# Mutating a minibinder against an acetyltransferase

The target is an acetyltransferase: MNIWTKLAMFSFFETDRLYLRPFFFSDSQDFREIASNPENLQFIFPTQASLEESQYALANYFMKSPLGVWAICNQKNQQMIGSIKFEKLDEIKKEAELGYFLRKDAWSQGFMTEVVRKICQLSFEEFGLKQLSIITHLENEASQRVALKSGFSLFRQFKGSDRYTRKMRDYLEFRYVKGEFNE

The starting binder: MTVMEFVTRYLSDEDMDILQELAENDDEDLEEFDAIWERAVEKVEEAGDEDATRESVRNAFLKVSYYLSLFR

Predicted complex (target, then binder):
Amino acid sequence: MNIWTKLAMFSFFETDRLYLRPFFFSDSQDFREIASNPENLQFIFPTQASLEESQYALANYFMKSPLGVWAICNQKNQQMIGSIKFEKLDEIKKEAELGYFLRKDAWSQGFMTEVVRKICQLSFEEFGLKQLSIITHLENEASQRVALKSGFSLFRQFKGSDRYTRKMRDYLEFRYVKGEFNE
Amino acid sequence: MTVMEFVTRYLSDEDMDILQELAENDDEDLEEFDAIWERAVEKVEEAGDEDATRESVRNAFLKVSYYLSLFR
């Protein structure tokens, strides 16, 4: 059974406090709130994103190709609070990069670590992947902690250009190899 | 200029694919990123859109890139 069929079979799953599913168009309001985070607006949006812009982005960038893209929802109140996605999925090498985001008021509750641990388990046990990676800024201590608590190890540091500030920035690559996964 | 108007009128499918690939990379080629924007500006100028400014095109371009990069 190929990885795309497996991704379809696991398009819905739960963790202790969360459930993961494909995006729904009705996520547009929650998505708008996340995307309109004030920390991001000062570089990119001189004004808050409209609902129409959020609906367009959600449909075209998150829902059009749904396999390997999950909305993260809080079981307690059904709120969509973020997302996790496979990036750079390589079916030959059996490798993928994880990307994710979480609304700011959901931080520091262990939610993303909980999700990443479950995704790692599925990746190694069901999706046939051999290695996962997370790339994050050197300054992003929260993402670094998620990677480390989820079983990733620091692999390298490298420099790249930040397209918004136009400055060289330091990035960290974390890797989790299946042979290091004990369950 | 809205994200939808920009993408529909002034961003080619090929450039959209390139922009999406660039959004997945943190050590990206800024020349390629900038070239997409400059090509979109050229299309606006060719269309004679009197209400579009270089700044408004830049803002829409950066919004598309932002949405594509949320997973970064």

Every structure and binding verdict here comes from prediction, and none has been measured.

## Round 1

What happens with lysine in place of the binder's Arg9 (helix 1) and isoleucine in place of Lys63 (helix 4)?

Result: The model finds binding less likely, so the starting design remains the baseline. Arg9 has no lasting contact, but Lys63 rests on the target's Phe45 and forms a salt bridge with its Glu53. Isoleucine cannot pair charges, a plausible cost, though the variant has no reliable pose to check.

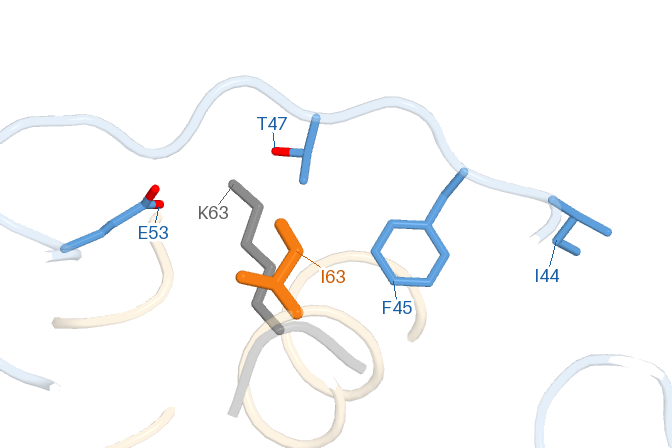
Isoleucine in place of Lys63 near the target's Phe45 and Glu53, with old side chains gray, new ones orange and target residues blue. Here and below, any dashes link polar atoms that lie close in one sampled model; only those that persist from model to model count as bonds in the text.

## Round 2

How about tyrosine in place of the binder's Glu24 (helix 2) and glutamine in place of loop residue Glu28?

Result: This variant is less likely to bind, by the model, and is dropped. Glu24 touches the target's Glu87 and Lys88, while Glu28 pairs with its Arg163. Neutral glutamine would forfeit that salt bridge, but the uncertain pose leaves either mutation suspect.

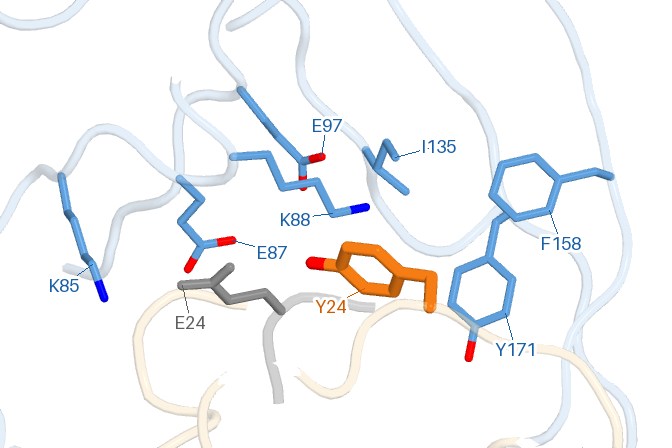
Tyrosine in place of Glu24, laid onto the earlier pose near the target's Lys85, Glu87 and Lys88.

## Round 3

Suppose the binder takes aspartate in place of Leu30 (helix 3), with valine in place of Ser65 and tyrosine in place of Phe71 (helix 4)?

Result: Predicted binding is about as likely as before, and the baseline stands. Tyr71 keeps phenylalanine's packing against the target's Phe62, Tyr100 and Phe101, trading a backbone hydrogen bond for one to Ser83. Asp30 swaps packing for a hydrogen bond to target Ser161. Val65 touches target Arg163 but loses serine's bonds to Tyr164. Gains and losses may cancel.

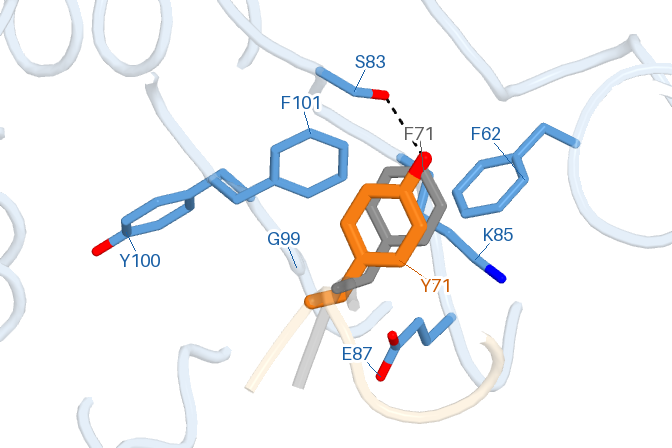
Tyrosine in place of Phe71 among the target's Phe62, Ser83, Tyr100 and Phe101.

## Round 4

What of phenylalanine in place of the binder's Leu62 (helix 4) and alanine in place of its terminal Arg72?

Result: The modelled chance of binding falls, and neither mutation is kept. Leu62 lies against the target's Tyr164, and Arg72 only grazes its Glu87 and Ile135. A rigid ring might crowd Tyr164, but no dependable pose confirms this.

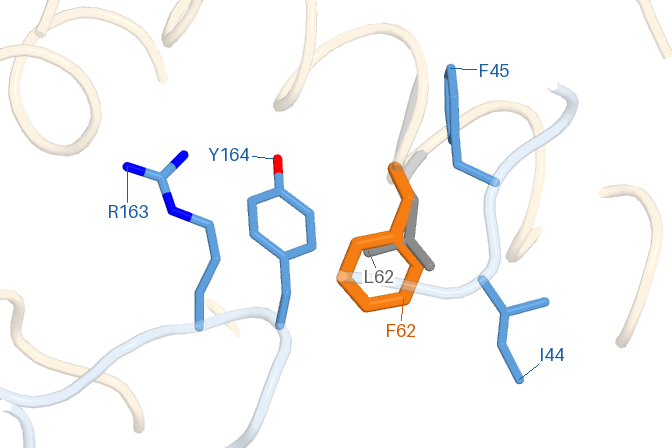
Phenylalanine in place of Leu62 near the target's Phe45 and Tyr164.

## Round 5

How does the binder fare with threonine in place of Val7 (helix 1), alanine in place of Val64 and glutamate in place of Tyr67 (both helix 4)?

Result: Binding becomes far less likely, by the model, and the baseline holds. The valines only skim the target, whereas Tyr67 nestles among its Phe31, Ala35, Ala57 and Tyr61. A charge in that nonpolar patch is the likeliest problem, though the variant cannot be placed with confidence.

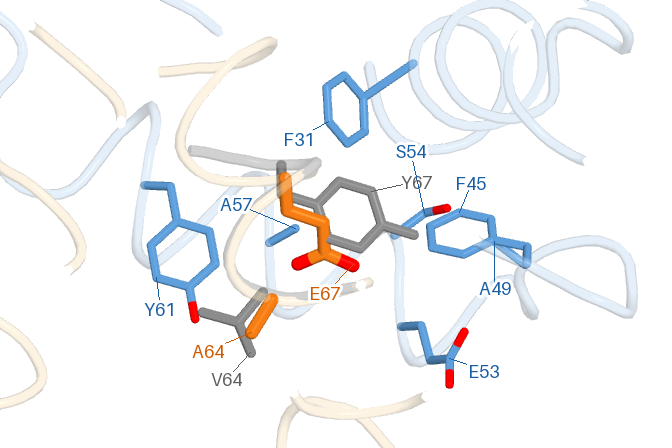
Glutamate in place of Tyr67 and alanine in place of Val64, laid onto the earlier pose near the target's Phe31, Ala57 and Tyr61.

## Round 6

What follows from methionine in place of the binder's Leu22 (helix 2) and glutamate in place of Asp34 (helix 3)?

Result: The model rates this pair less likely to bind, and it is discarded. Leu22 bonds to the target's Arg163 through its backbone, and Asp34 pairs with target Arg166. Both replacements could do the same, and with no trustworthy pose the decline goes unexplained.

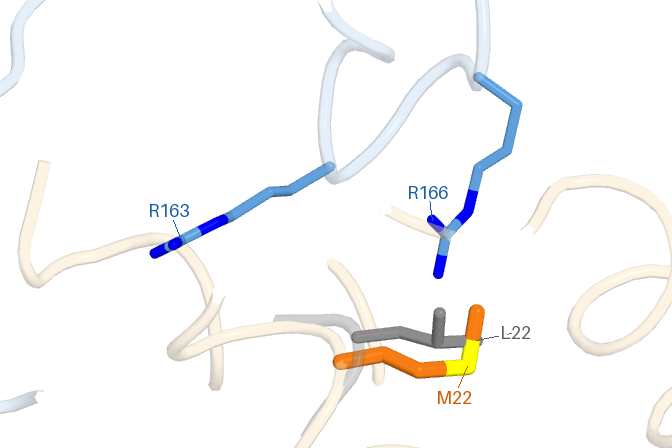
Methionine in place of Leu22 near the target's Arg163 and Arg166.

## Round 7

What if the binder has phenylalanine in place of Leu30 and methionine in place of Phe71?

Result: Binding is predicted to be less likely, leaving the baseline unchanged. The pose is uncertain. Flexible methionine may fill the site by the target's Phe62 and Phe101 less well than a ring, or Phe30 may crowd target Arg163 and Arg166.

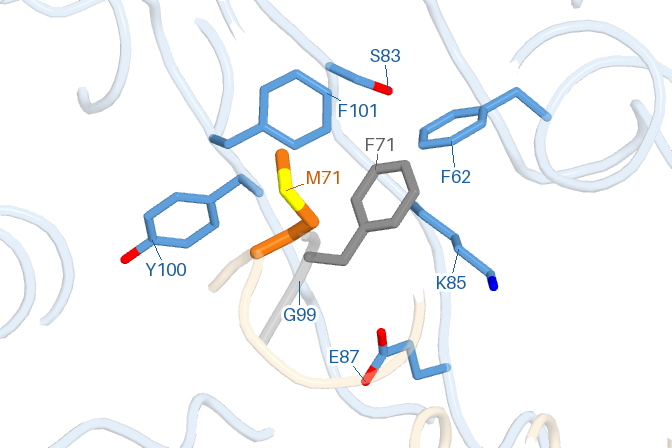
Methionine in place of Phe71, laid onto the earlier pose near the target's Phe62, Tyr100 and Phe101.

## Round 8

Where do we land with alanine in place of the binder's Leu22, aspartate in place of Glu28 and serine in place of Leu30?

Result: The trio is less likely to bind, by the model, and is set aside. All three original residues contact the target's Arg163. Shrinking them together may remove support there, but no firm pose emerges to show it.

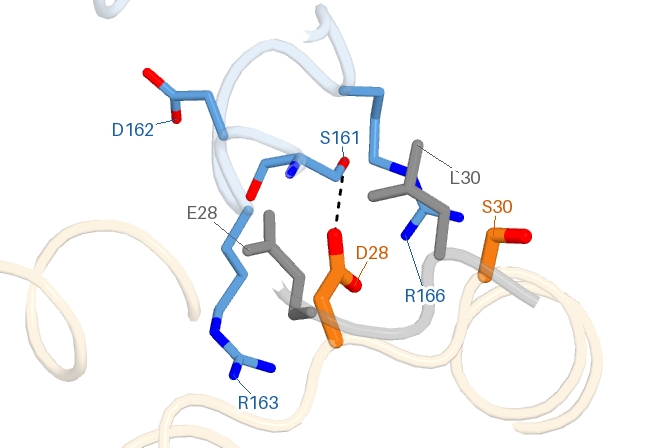
Aspartate in place of Glu28 and serine in place of Leu30 near the target's Ser161, Arg163 and Arg166.

## Round 9

And aspartate in place of the binder's Glu28, with lysine in place of Leu68 (helix 4)?

Result: The model makes binding more likely, and this becomes the baseline. Asp28 keeps the salt bridge to the target's Arg163 and adds a backbone hydrogen bond with its Ser161, despite approaching the like-charged Asp162. Lys68 gives up packing on target Tyr61 for a salt bridge with Glu87. Either could help, and Asp28 alone seems unlikely to explain round 8.

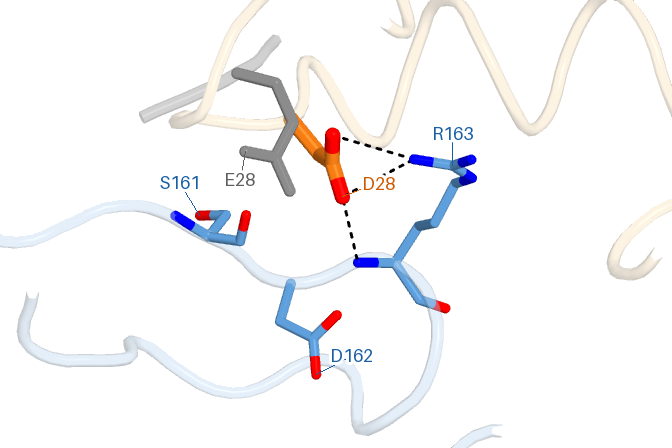
Aspartate in place of Glu28 beside the target's Ser161, Asp162 and Arg163.

## Round 10

What comes of glutamate in place of the binder's Val7, glutamate in place of loop residue Asp26 and lysine in place of Arg58 (helix 4)?

Result: The predicted likelihood of binding rises, and all three are carried forward. Glu7 hydrogen-bonds to the target's Tyr56 and Tyr61, which valine cannot do with its side chain. Lys58 makes no regular contact, perhaps easing arginine's repulsion from target Arg166. Glu26 gains packing on target Ile135, but loses the salt bridge to Lys88 and stays near the negative Glu97.

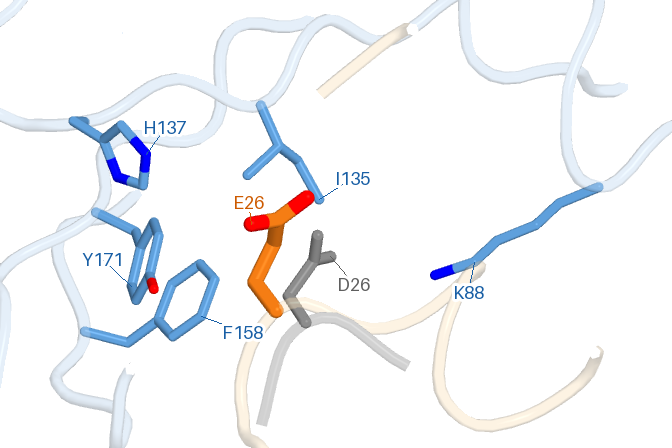
Glutamate in place of Asp26 near the target's Lys88, Ile135, Phe158 and Tyr171.

## Round 11

Now what about asparagine in place of the binder's Glu26 and leucine in place of Lys68?

Result: This design is more likely to bind, by the model, and takes over as baseline. Asn26 still touches the target's Phe158 and Tyr171 without bringing a negative charge near its Glu97. Lys68 has by now lost its salt bridge, and leucine restores packing on target Tyr61. Both changes plausibly contribute.

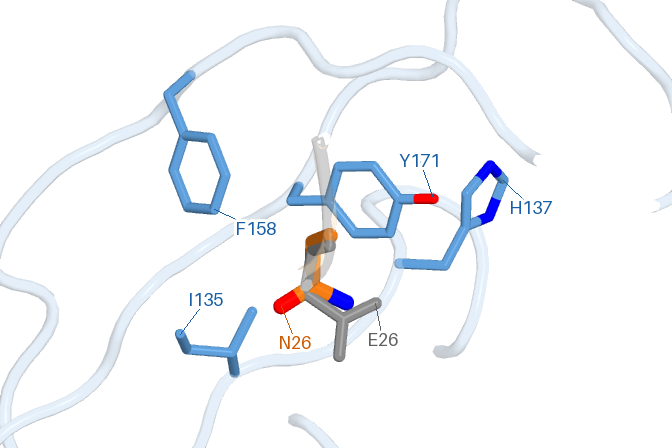
Asparagine in place of Glu26 near the target's Phe158 and Tyr171.

## Round 12

What does the binder do with aspartate in place of Asn26, arginine in place of Val64 and lysine in place of Leu68?

Result: Binding is far less likely in the model, so the baseline stays. No credible pose emerges. Asp26 could revive repulsion from the target's Glu97, and Arg64 and Lys68 put two positive charges close together by its Tyr61. Since Asp26 and Lys68 coexist in round 9, context probably matters.

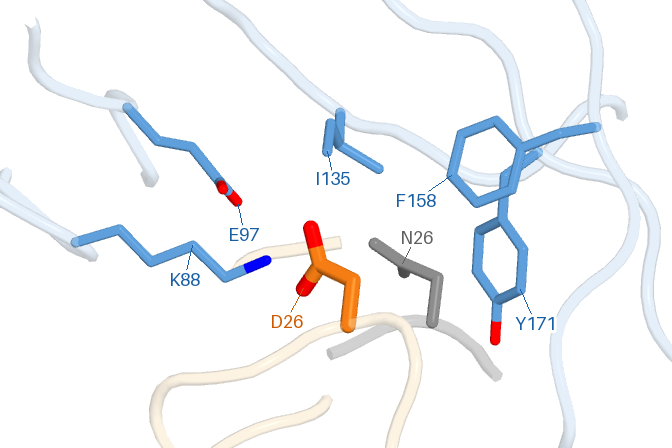
Aspartate in place of Asn26 near the target's Lys88, Glu97 and Tyr171.

## Round 13

What is the effect of glutamate in place of the binder's Leu30 and asparagine in place of Phe71?

Result: The modelled chance of binding drops sharply, and both are dropped. Asn71 reaches only the target's Gly99 and the backbone of Tyr100, abandoning Phe62 and Phe101. Glu30 touches target Ser161 instead of Arg163 and Arg166. As round 3 tolerates an acid at 30, the missing ring is the stronger suspect.

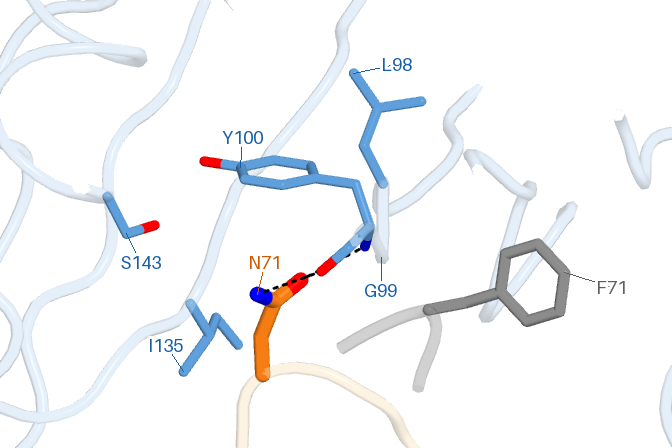
Asparagine in place of Phe71 near the target's Gly99 and Tyr100, with the old binder laid onto the new pose.

## Round 14

How does helix 4 of the binder respond to aspartate in place of Asn59 and arginine in place of Val64?

Result: Binding is more likely, by the model, giving a new baseline. Arginine's long side chain lies against the target's Tyr61, which valine only brushes, while Asp59 loses asparagine's faint contact with target Phe45. The pose shifts, pairing binder Asp17 with target Lys64 and bonding binder Gln20 to the Tyr61 backbone. The gain may owe something to this repositioning.

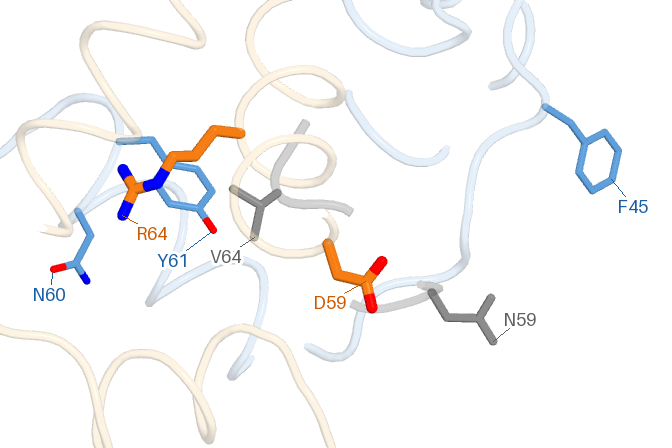
Arginine in place of Val64 and aspartate in place of Asn59 near the target's Phe45, Asn60 and Tyr61.

## Round 15

What happens with leucine in place of the binder's Glu7 and isoleucine in place of Arg64?

Result: The model finds this far less likely to bind, and the baseline is retained. Leu7 touches the target's Tyr56 but cannot hydrogen-bond to it, and Ile64 hardly reaches target Tyr61. The pose moves, undoing the new contacts of binder Asp17 and Gln20. Reach and polarity seem to matter here, though the two mutations cannot be separated.

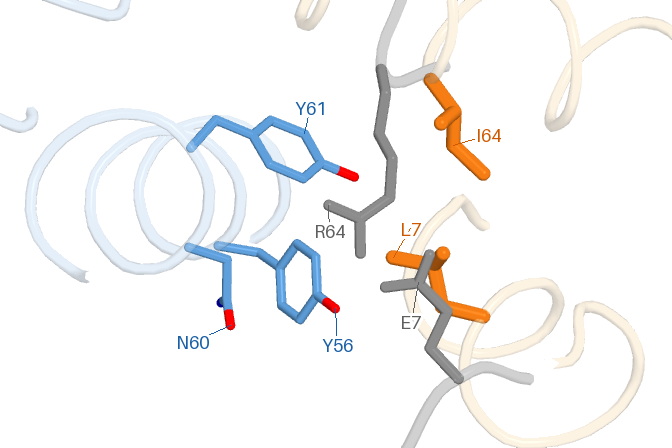
Leucine in place of Glu7 and isoleucine in place of Arg64 near the target's Tyr56 and Tyr61.

## What this target wants

The best design comes from round 14. It carries Glu7, Asn26, Asp28, Lys58, Asp59 and Arg64, has a confidently predicted interface, and is far more likely to bind than the start, by the model.

Its sequence: MTVMEFETRYLSDEDMDILQELAENNDDDLEEFDAIWERAVEKVEEAGDEDATRESVKDAFLKRSYYLSLFR

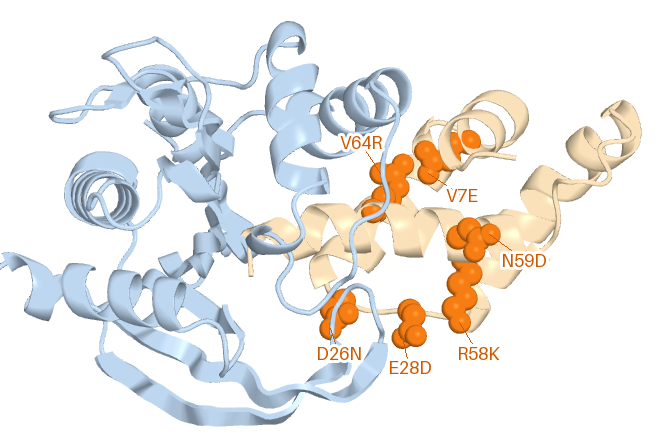
The final complex, with the target pale blue, the binder pale orange and side chains that differ from the start as orange spheres.

The predictions favor an aromatic and nonpolar core on the binder's helix 4. Tyr66 packs on the target's Leu41, Ile44 and Tyr164, and Tyr67 and Leu70 cover its Phe31 and Ala35. Leu68 meets target Phe62, and Phe71 sits by Phe62, Tyr100 and Phe101, where tyrosine also appears tolerable.

Around that core, they favor a hydrogen-bonding glutamate at binder position 7 for target Tyr56, and a long arginine at 64 for Tyr61. In the binder's loop, they favor neutral asparagine at 26 and an acid at 28, both facing target Arg166 in the final pose. Binder Asp17 and Arg72 add salt bridges to target Lys64 and Glu97.

They disfavor losing the rings at binder positions 67 and 71, pairing Leu7 with Ile64, and combining Asp26, Arg64 and Lys68. Because every round changes several residues, each single-position preference remains an inference.